Target, a GNAT family acetyltransferase from Actinomycetes: MHLEMTLIDSAAQSARWVQKPFGNTRGFNPNWWVGSAKSPAVWCSVTDAAMGEVARAQVKTRSLVGVAYPTRRVPVGGATEIHLLEVREDLRRGCRGIGRAVVAMLEEAFPGPLLALSLDATSDGFWRRLGWNEHDHEDAAGRRAEGARPPANLFESVRS

Starting minibinder, 84 residues: MKVVFDVFYDDAREVFDDIKEILEKHAKEEDIEELEVVAENMIFIIVDVPDEEAFELVLNFVNDVRRRYKGDRSMYVSVQLLEE

In silico complex, binder last:
């Protein structure tokens, strides 16, 4: 497996026609990768010579995603957030390690630490297996006490 | 300081008035540089406020949206700084 990453940093001021690095590949969530070009982001496509486009990511380099997570220090100027990460649907099975490899490539491409917000239990498992630091939302204890579903978990890379 | 909020929801037009109401509780209309539906699932917001007000604006807006849409995981707010 030999992965190559293509990054395009979009600019908000020229947002009428944002160039994105994505191919015409099935197996990605259409709502995530087709959308407004106005929001600043670094768009990432990951390809393999044999398999084609295998993964996509969106990175925000000045994110304030940690603002509601008291155990996470909010850096001056924001932090690097992996906002979206998706492995092509047919490649998610079989334990190929593509997601882990993409995160490693993102850690190399961007100054750390990196943040990711996990929206479900499957995503929680992924970040925990990577060994990232886990941060509770400020409301998490209150929601658990009420028997309610806790807010999303914030994960932080251990490499900087 | 310019703060960018990307508000995601399955039907952004459905929630636009609620989001505008919440935003205007915490930001003056004159400081709201952008507020528009830019995709089926996204509202794009830019607020330009003094640096010392930005983090409180972010915390208040994000918390109020989460309270208004408690339990609805399809509602998500991404926040970032536009400059510097």
């Amino acid at each position: 497996m030999h992965l190559e990453m293509t990054l395009i940093d979009s600019a908000a001021q020229s947002a009428r026609w944002v160039q994105k690095p994505f191919g015409n590949t099935r197996g990605f969530n259409p709502n995530w990768w087709v959308g407004s070009a106005k929001s600043p982001a670094v768009w990432c496509s990951v390809t393999d010579a044999a398999m084609g486009e295998v993964a996509r990511a969106q990175v925000k380099t000045r994110s304030l995603v940690g603002v509601a997570y008291p155990t996470r220090r909010v850096p001056v100027g924001g932090a690097t957030e992996i906002h979206l990460l998706e492995v092509r649907e047919d490649l998610r099975r079989g334990c190929r390690g593509i997601g882990r490899a993409v995160v490693a490539m993102l850690e190399e491409a961007f100054p750390g630490p990196l943040l990711a917000l996990s929206l479900d239990a499957t995503s929680d498992g992924f970040w925990r297996r990577l060994g990232w630091n886990e941060h509770d939302h400020e409301d998490a204890a209150g929601r658990r006490a009420e028997g309610a579903r806790p807010p999303a978990n914030l994960f932080e890379s251990v490499r900087s | 300081m310019k703060v960018v909020f990307d508000v995601f929801y399955d039907d952004a037009r459905e929630v636009f008035d609620d989001i505008k109401e919440i935003l205007e509780k915490h930001a003056k209309e004159e400081d709201i540089e952008e507020l528009e539906v830019v995709a089926e699932n996204m509202i794009f917001i830019i607020v330009d406020v003094p640096d010392e007000e930005a983090f409180e604006l972010v915390l208040n807006f994000v918390n109020d949206v989460r309270r208004r849409y408690k339990g609805d995981r399809s509602m998500y707010v991404s926040v970032q700084l536009l400059e510097e």

The binder's fourth strand paired with the target's backbone at R62 and L64, while its sheet reached K38, S39, K60 and H83. Its second helix covered L64, V67 and A68 and extended to H137 and E138. Names like these refer to target residues, and binder residues go by position. All structures and binding outcomes were computed predictions, not laboratory measurements.

## Positions 36 and 84

The first mutant changed E to K at position 36 and E to L at position 84. The former glutamate had a salt bridge with K38, and the latter grazed R62. The mutant ranked far worse, with no reliable binding pose. Lysine may have repelled K38, though neither change was tested alone.

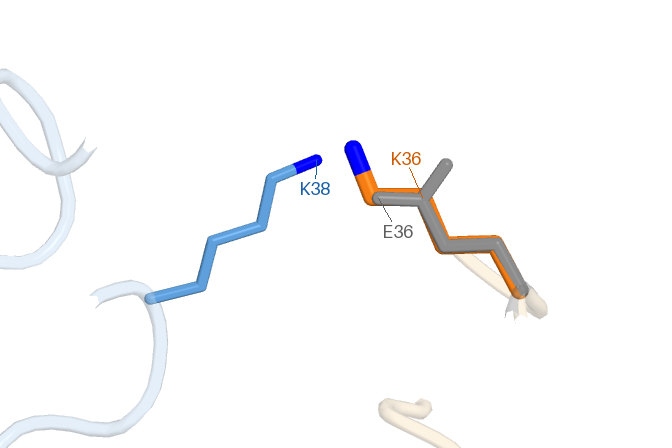
E to K at position 36, overlaid on the parent's pose near K38, with the old side chain gray, the new one orange and the target blue. Only one of the repeated predictions is pictured each time, with dashes for its possible hydrogen bonds; the discussion ignores those that don't recur across predictions.

## Position 66

R to E at position 66 replaced a helix arginine that hydrogen-bonded to H137. Predicted affinity rose, and this mutant became the parent. Glutamate kept that bond and added a salt bridge to R143, so an acid probably suited this positively charged neighbor better.

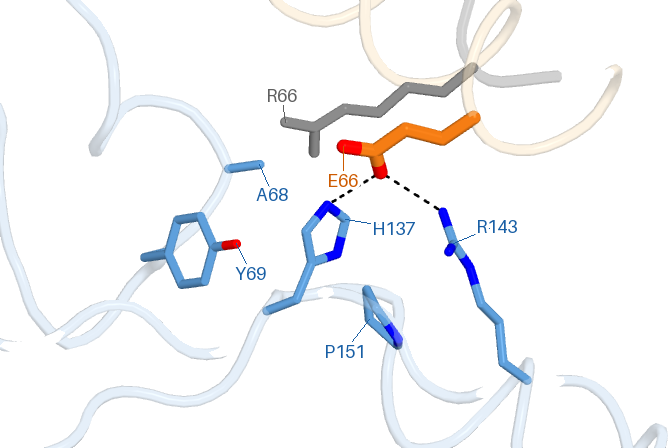
R to E at position 66, near H137 and R143.

## Positions 6 and 76

D to A at position 6 came with Y to I at position 76. The aspartate had bonded to S39 and K60; the tyrosine had hydrogen-bonded to H83 and lain against L117 and L119. Binding was predicted to be much weaker, and no dependable pose emerged. Both new side chains lacked polar groups, so either could have cost the sheet an anchor.

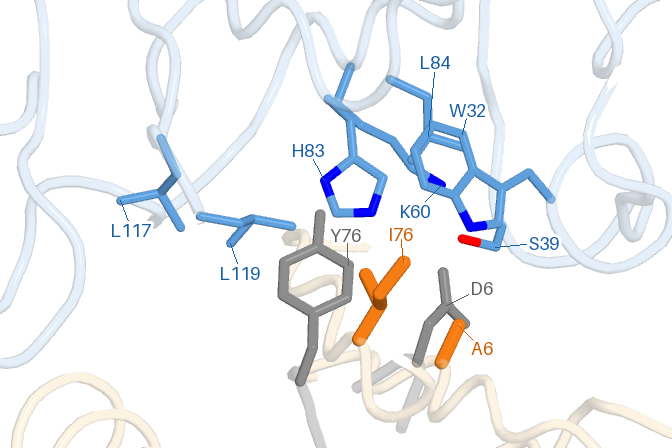
D to A at position 6 and Y to I at position 76, with S39, K60 and H83.

## Positions 38, 59 and 66

This mutant combined V to I at position 38, L to T at position 59 and E to D at position 66. Valine had touched W17, leucine had covered V67, A68 and E138, and glutamate had bonded to H137 and R143. The ranking was essentially unchanged, and the parent stayed. Isoleucine and threonine made only light contacts, but aspartate still paired with R143, perhaps preserving what mattered most.

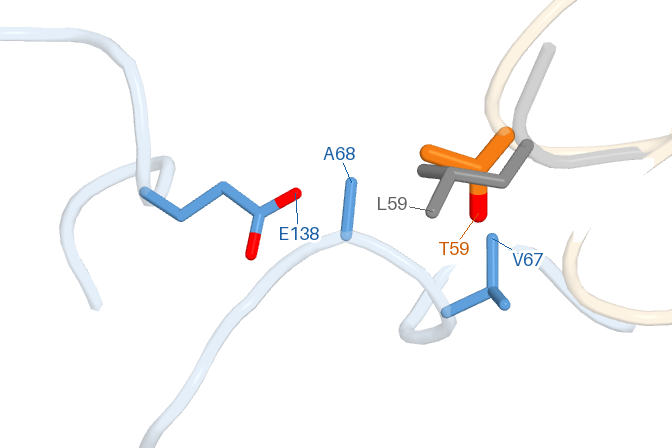
L to T at position 59, beside V67, A68 and E138.

## Positions 42 and 79

M to K at position 42 accompanied V to P at position 79. Methionine had no consistent target contact, whereas valine sat against L64 and made backbone hydrogen bonds to it and S63. The mutant was predicted to bind far more tightly and became the parent. Proline lost the S63 bond, held on to L64 and also reached V65; lysine only brushed G35 and S36. The ring may have fitted and stiffened the strand edge, but its contribution was not isolated.

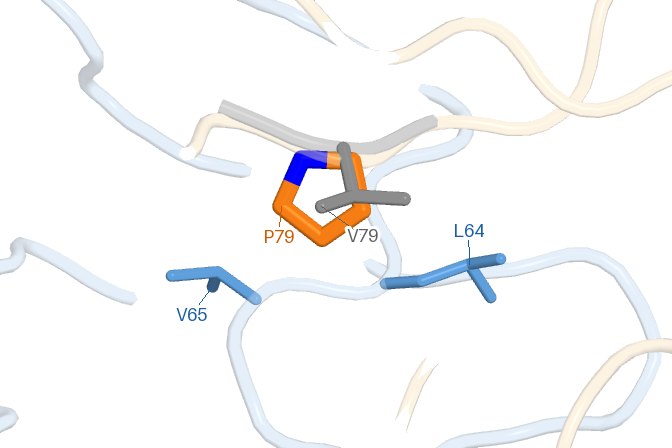
V to P at position 79, against L64 and V65.

## Position 80

Q to Y at position 80 replaced a glutamine that lay along K60 and hydrogen-bonded to S39 and the P40 backbone. This ranked worse. Tyrosine kept the S39 and K60 contacts but lost the P40 bond, and the binder's serine at position 78 lost its bond to K60. The bulky ring probably disturbed this polar network.

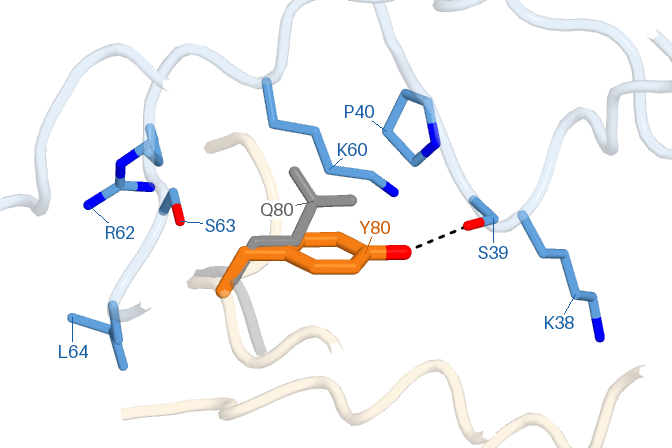
Q to Y at position 80, among S39, P40 and K60.

## Position 63

The asparagine replaced by N to D at position 63 had hydrogen-bonded to H137 and E138. Predicted affinity fell. Aspartate gained a salt bridge to R143 but gave up both bonds and sat near D139. A neutral amide, which can donate hydrogen bonds, likely suited this partly acidic patch better.

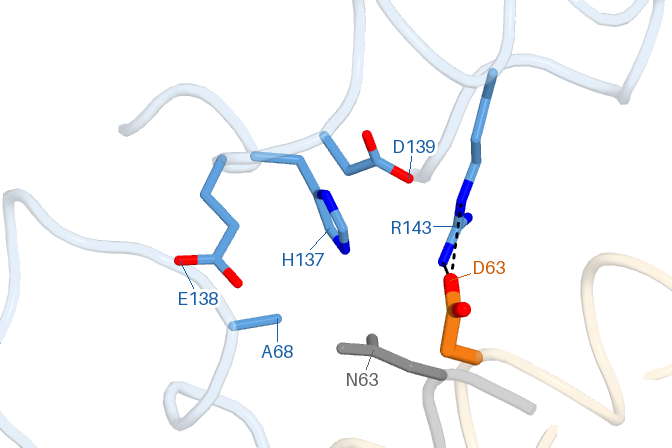
N to D at position 63, with H137, E138, D139 and R143.

## Position 66 revisited

E to K at position 66 removed the glutamate that paired with R143 and touched P151. The mutant was predicted to bind more weakly. Lysine rested against H137 with no salt bridge. Like the original arginine, it was apparently the wrong charge for R143.

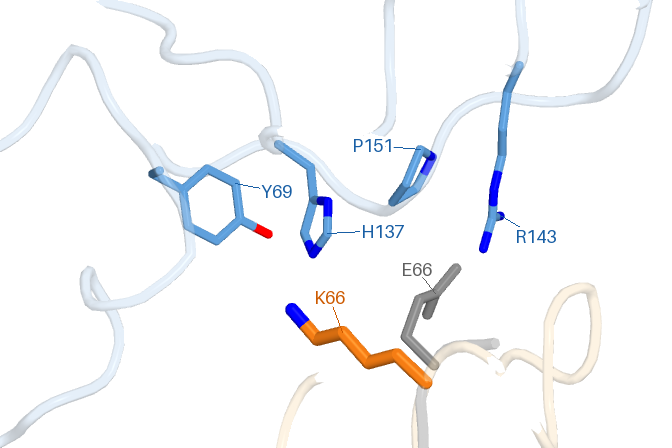
E to K at position 66, near H137, R143 and P151.

## Positions 44, 79 and 82

F to S at position 44, P to Q at position 79 and L to I at position 82 came together. The old residues had contacted K38 and S39, L64 and V65, and P40, respectively. The ranking dropped sharply, and the binder could not be placed with confidence. Lost nonpolar contact was a plausible cause, though no single change could be blamed.

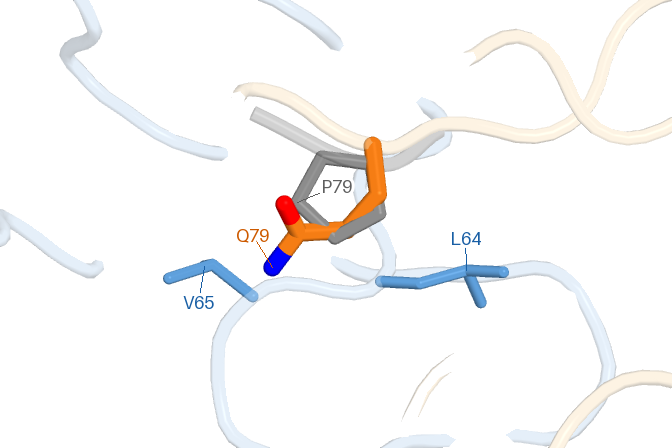
P to Q at position 79, beside L64 and V65.

## Positions 66 and 80

E to K at position 66 was paired with Q to Y at position 80, replacing the partner of R143 and that of S39 and P40. Predicted affinity fell steeply. Lysine hydrogen-bonded to H137 but made no salt bridge, and tyrosine lay against P40, K60 and S63 without glutamine's hydrogen bonds. The separate penalties seemed to accumulate.

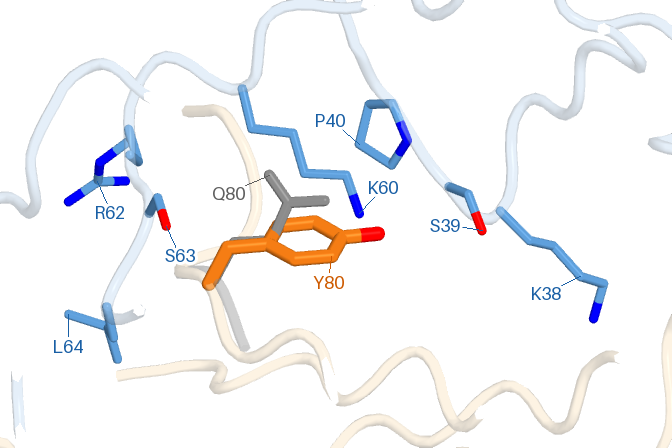
Q to Y at position 80, with S39, P40, K60 and S63.

## Positions 41 and 81

N to L at position 41 came with L to D at position 81. Asparagine had skimmed N31; leucine had touched R62, L64 and G77 and paired with the R62 backbone. Predicted binding held steady, and the parent was kept. The new leucine settled against N31, while aspartate retained the backbone pairing and L64 contact. That pairing may have mattered more than the side chain at position 81.

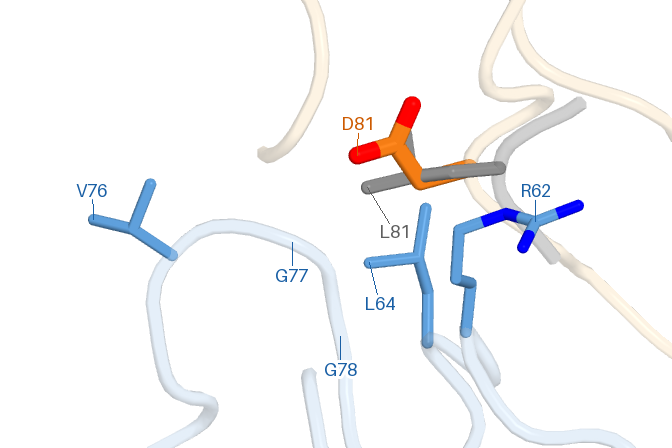
L to D at position 81, near R62, L64 and G77.

## Positions 59, 79 and 81

The changes were L to E at position 59, P to T at position 79 and L to K at position 81. The first leucine had covered V67 and A68, and the other two residues had both touched L64. This mutant ranked much worse. The backbone pairing survived, but those nonpolar contacts vanished and glutamate landed near E138. Poorer packing and charge repulsion could both have contributed.

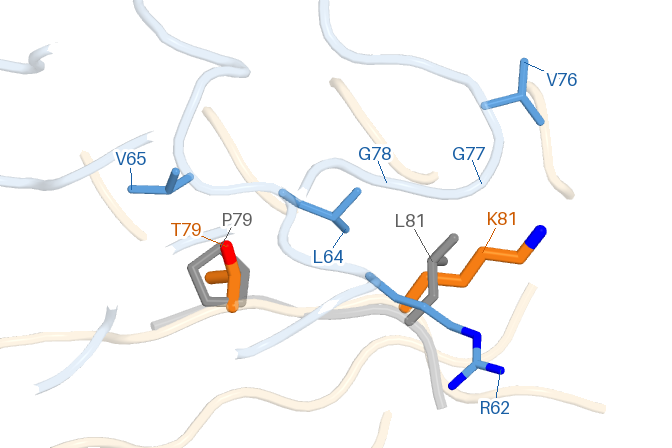
P to T at position 79 and L to K at position 81, along R62, L64 and V65.

## Position 76

Y to H at position 76 altered a ring that lay against H83 and L119. The mutant ranked about level with the parent and was not carried forward. Histidine hydrogen-bonded to H83 and still touched L119, suggesting that a smaller polar ring was sufficient.

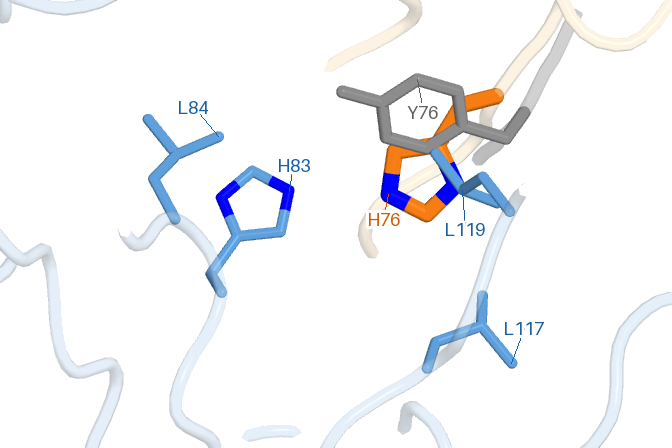
Y to H at position 76, beside H83 and L119.

## Positions 66 and 79

E to K at position 66 was combined with P to V at position 79, replacing the residues that met R143 and the L64–V65 patch. Predicted affinity plunged, leaving no trustworthy pose. Lysine alone had cost less, which suggested that proline also mattered.

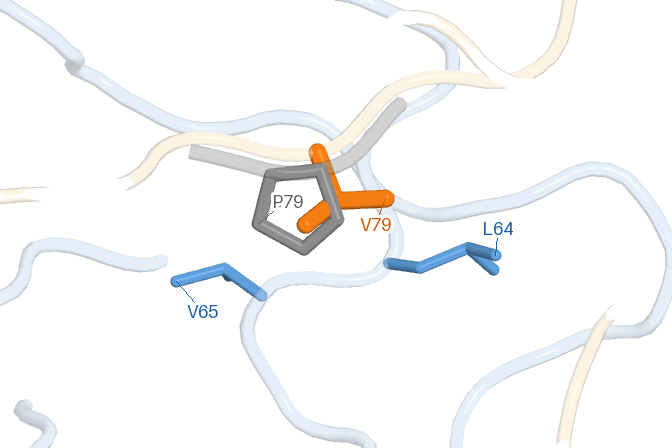
P to V at position 79, next to L64 and V65.

## Positions 59, 76 and 81

L to H at position 59, Y to H at position 76 and L to V at position 81 were made together. The old side chains had touched V67 and A68, H83 and L119, and R62, L64 and G77, respectively. The mutant was predicted to bind more tightly and became the parent. Histidine at position 59 kept its predecessor's contacts and added a hydrogen bond to E138. The other histidine bonded to H83, and valine still met R62 and L64. The E138 bond was a plausible source of the gain, but the change at position 59 was never tested alone.

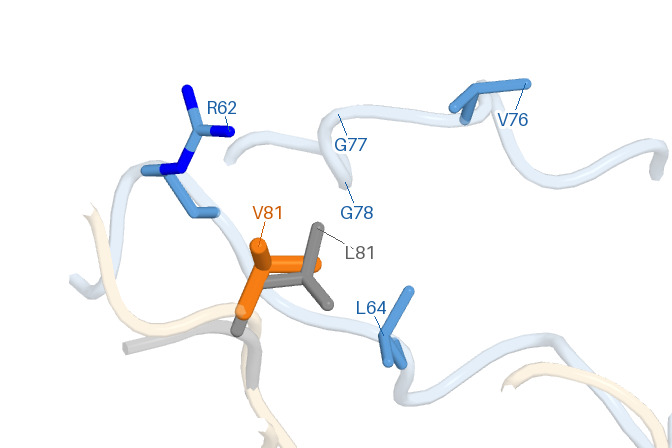
L to V at position 81, with R62, L64 and G77.

## The resulting design

That mutant was the best overall, ranking far better than the start with a confidently predicted interface. It carried new residues at positions 42, 59, 66, 76, 79 and 81.

Final sequence: MKVVFDVFYDDAREVFDDIKEILEKHAKEEDIEELEVVAENKIFIIVDVPDEEAFELVHNFVNDVERRYKGDRSMHVSPQVLEE

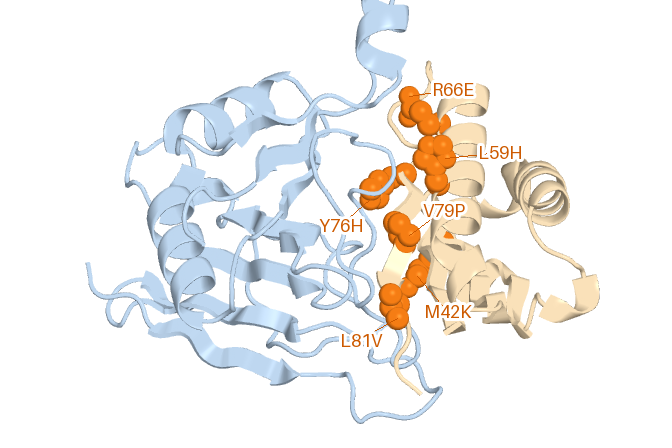
The final complex, with the target pale blue, the binder pale orange and side chains that differ from the start as orange spheres.

## What the target favored

The predictions favored a strand paired with the R62 and L64 backbone, with proline at position 79 and nonpolar contact around L64, V65 and V67. Position 81 tolerated varied side chains. On the helix, they favored an acid at position 66 for R143, a neutral amide at position 63 for H137 and E138, and possibly histidine at position 59 to cover V67 and A68 while bonding to E138.

On the sheet, glutamine was preferred at position 80, and either tyrosine or histidine served at position 76 beside H83. Aspartate at position 6 and phenylalanine at position 44 looked worth keeping, though each was changed only alongside other residues. The predictions argued against a positive charge at position 66, aspartate at position 63 and tyrosine at position 80. Less certainly, they disfavored an acid facing E138, lysine facing K38 and the loss of nonpolar contact with L64.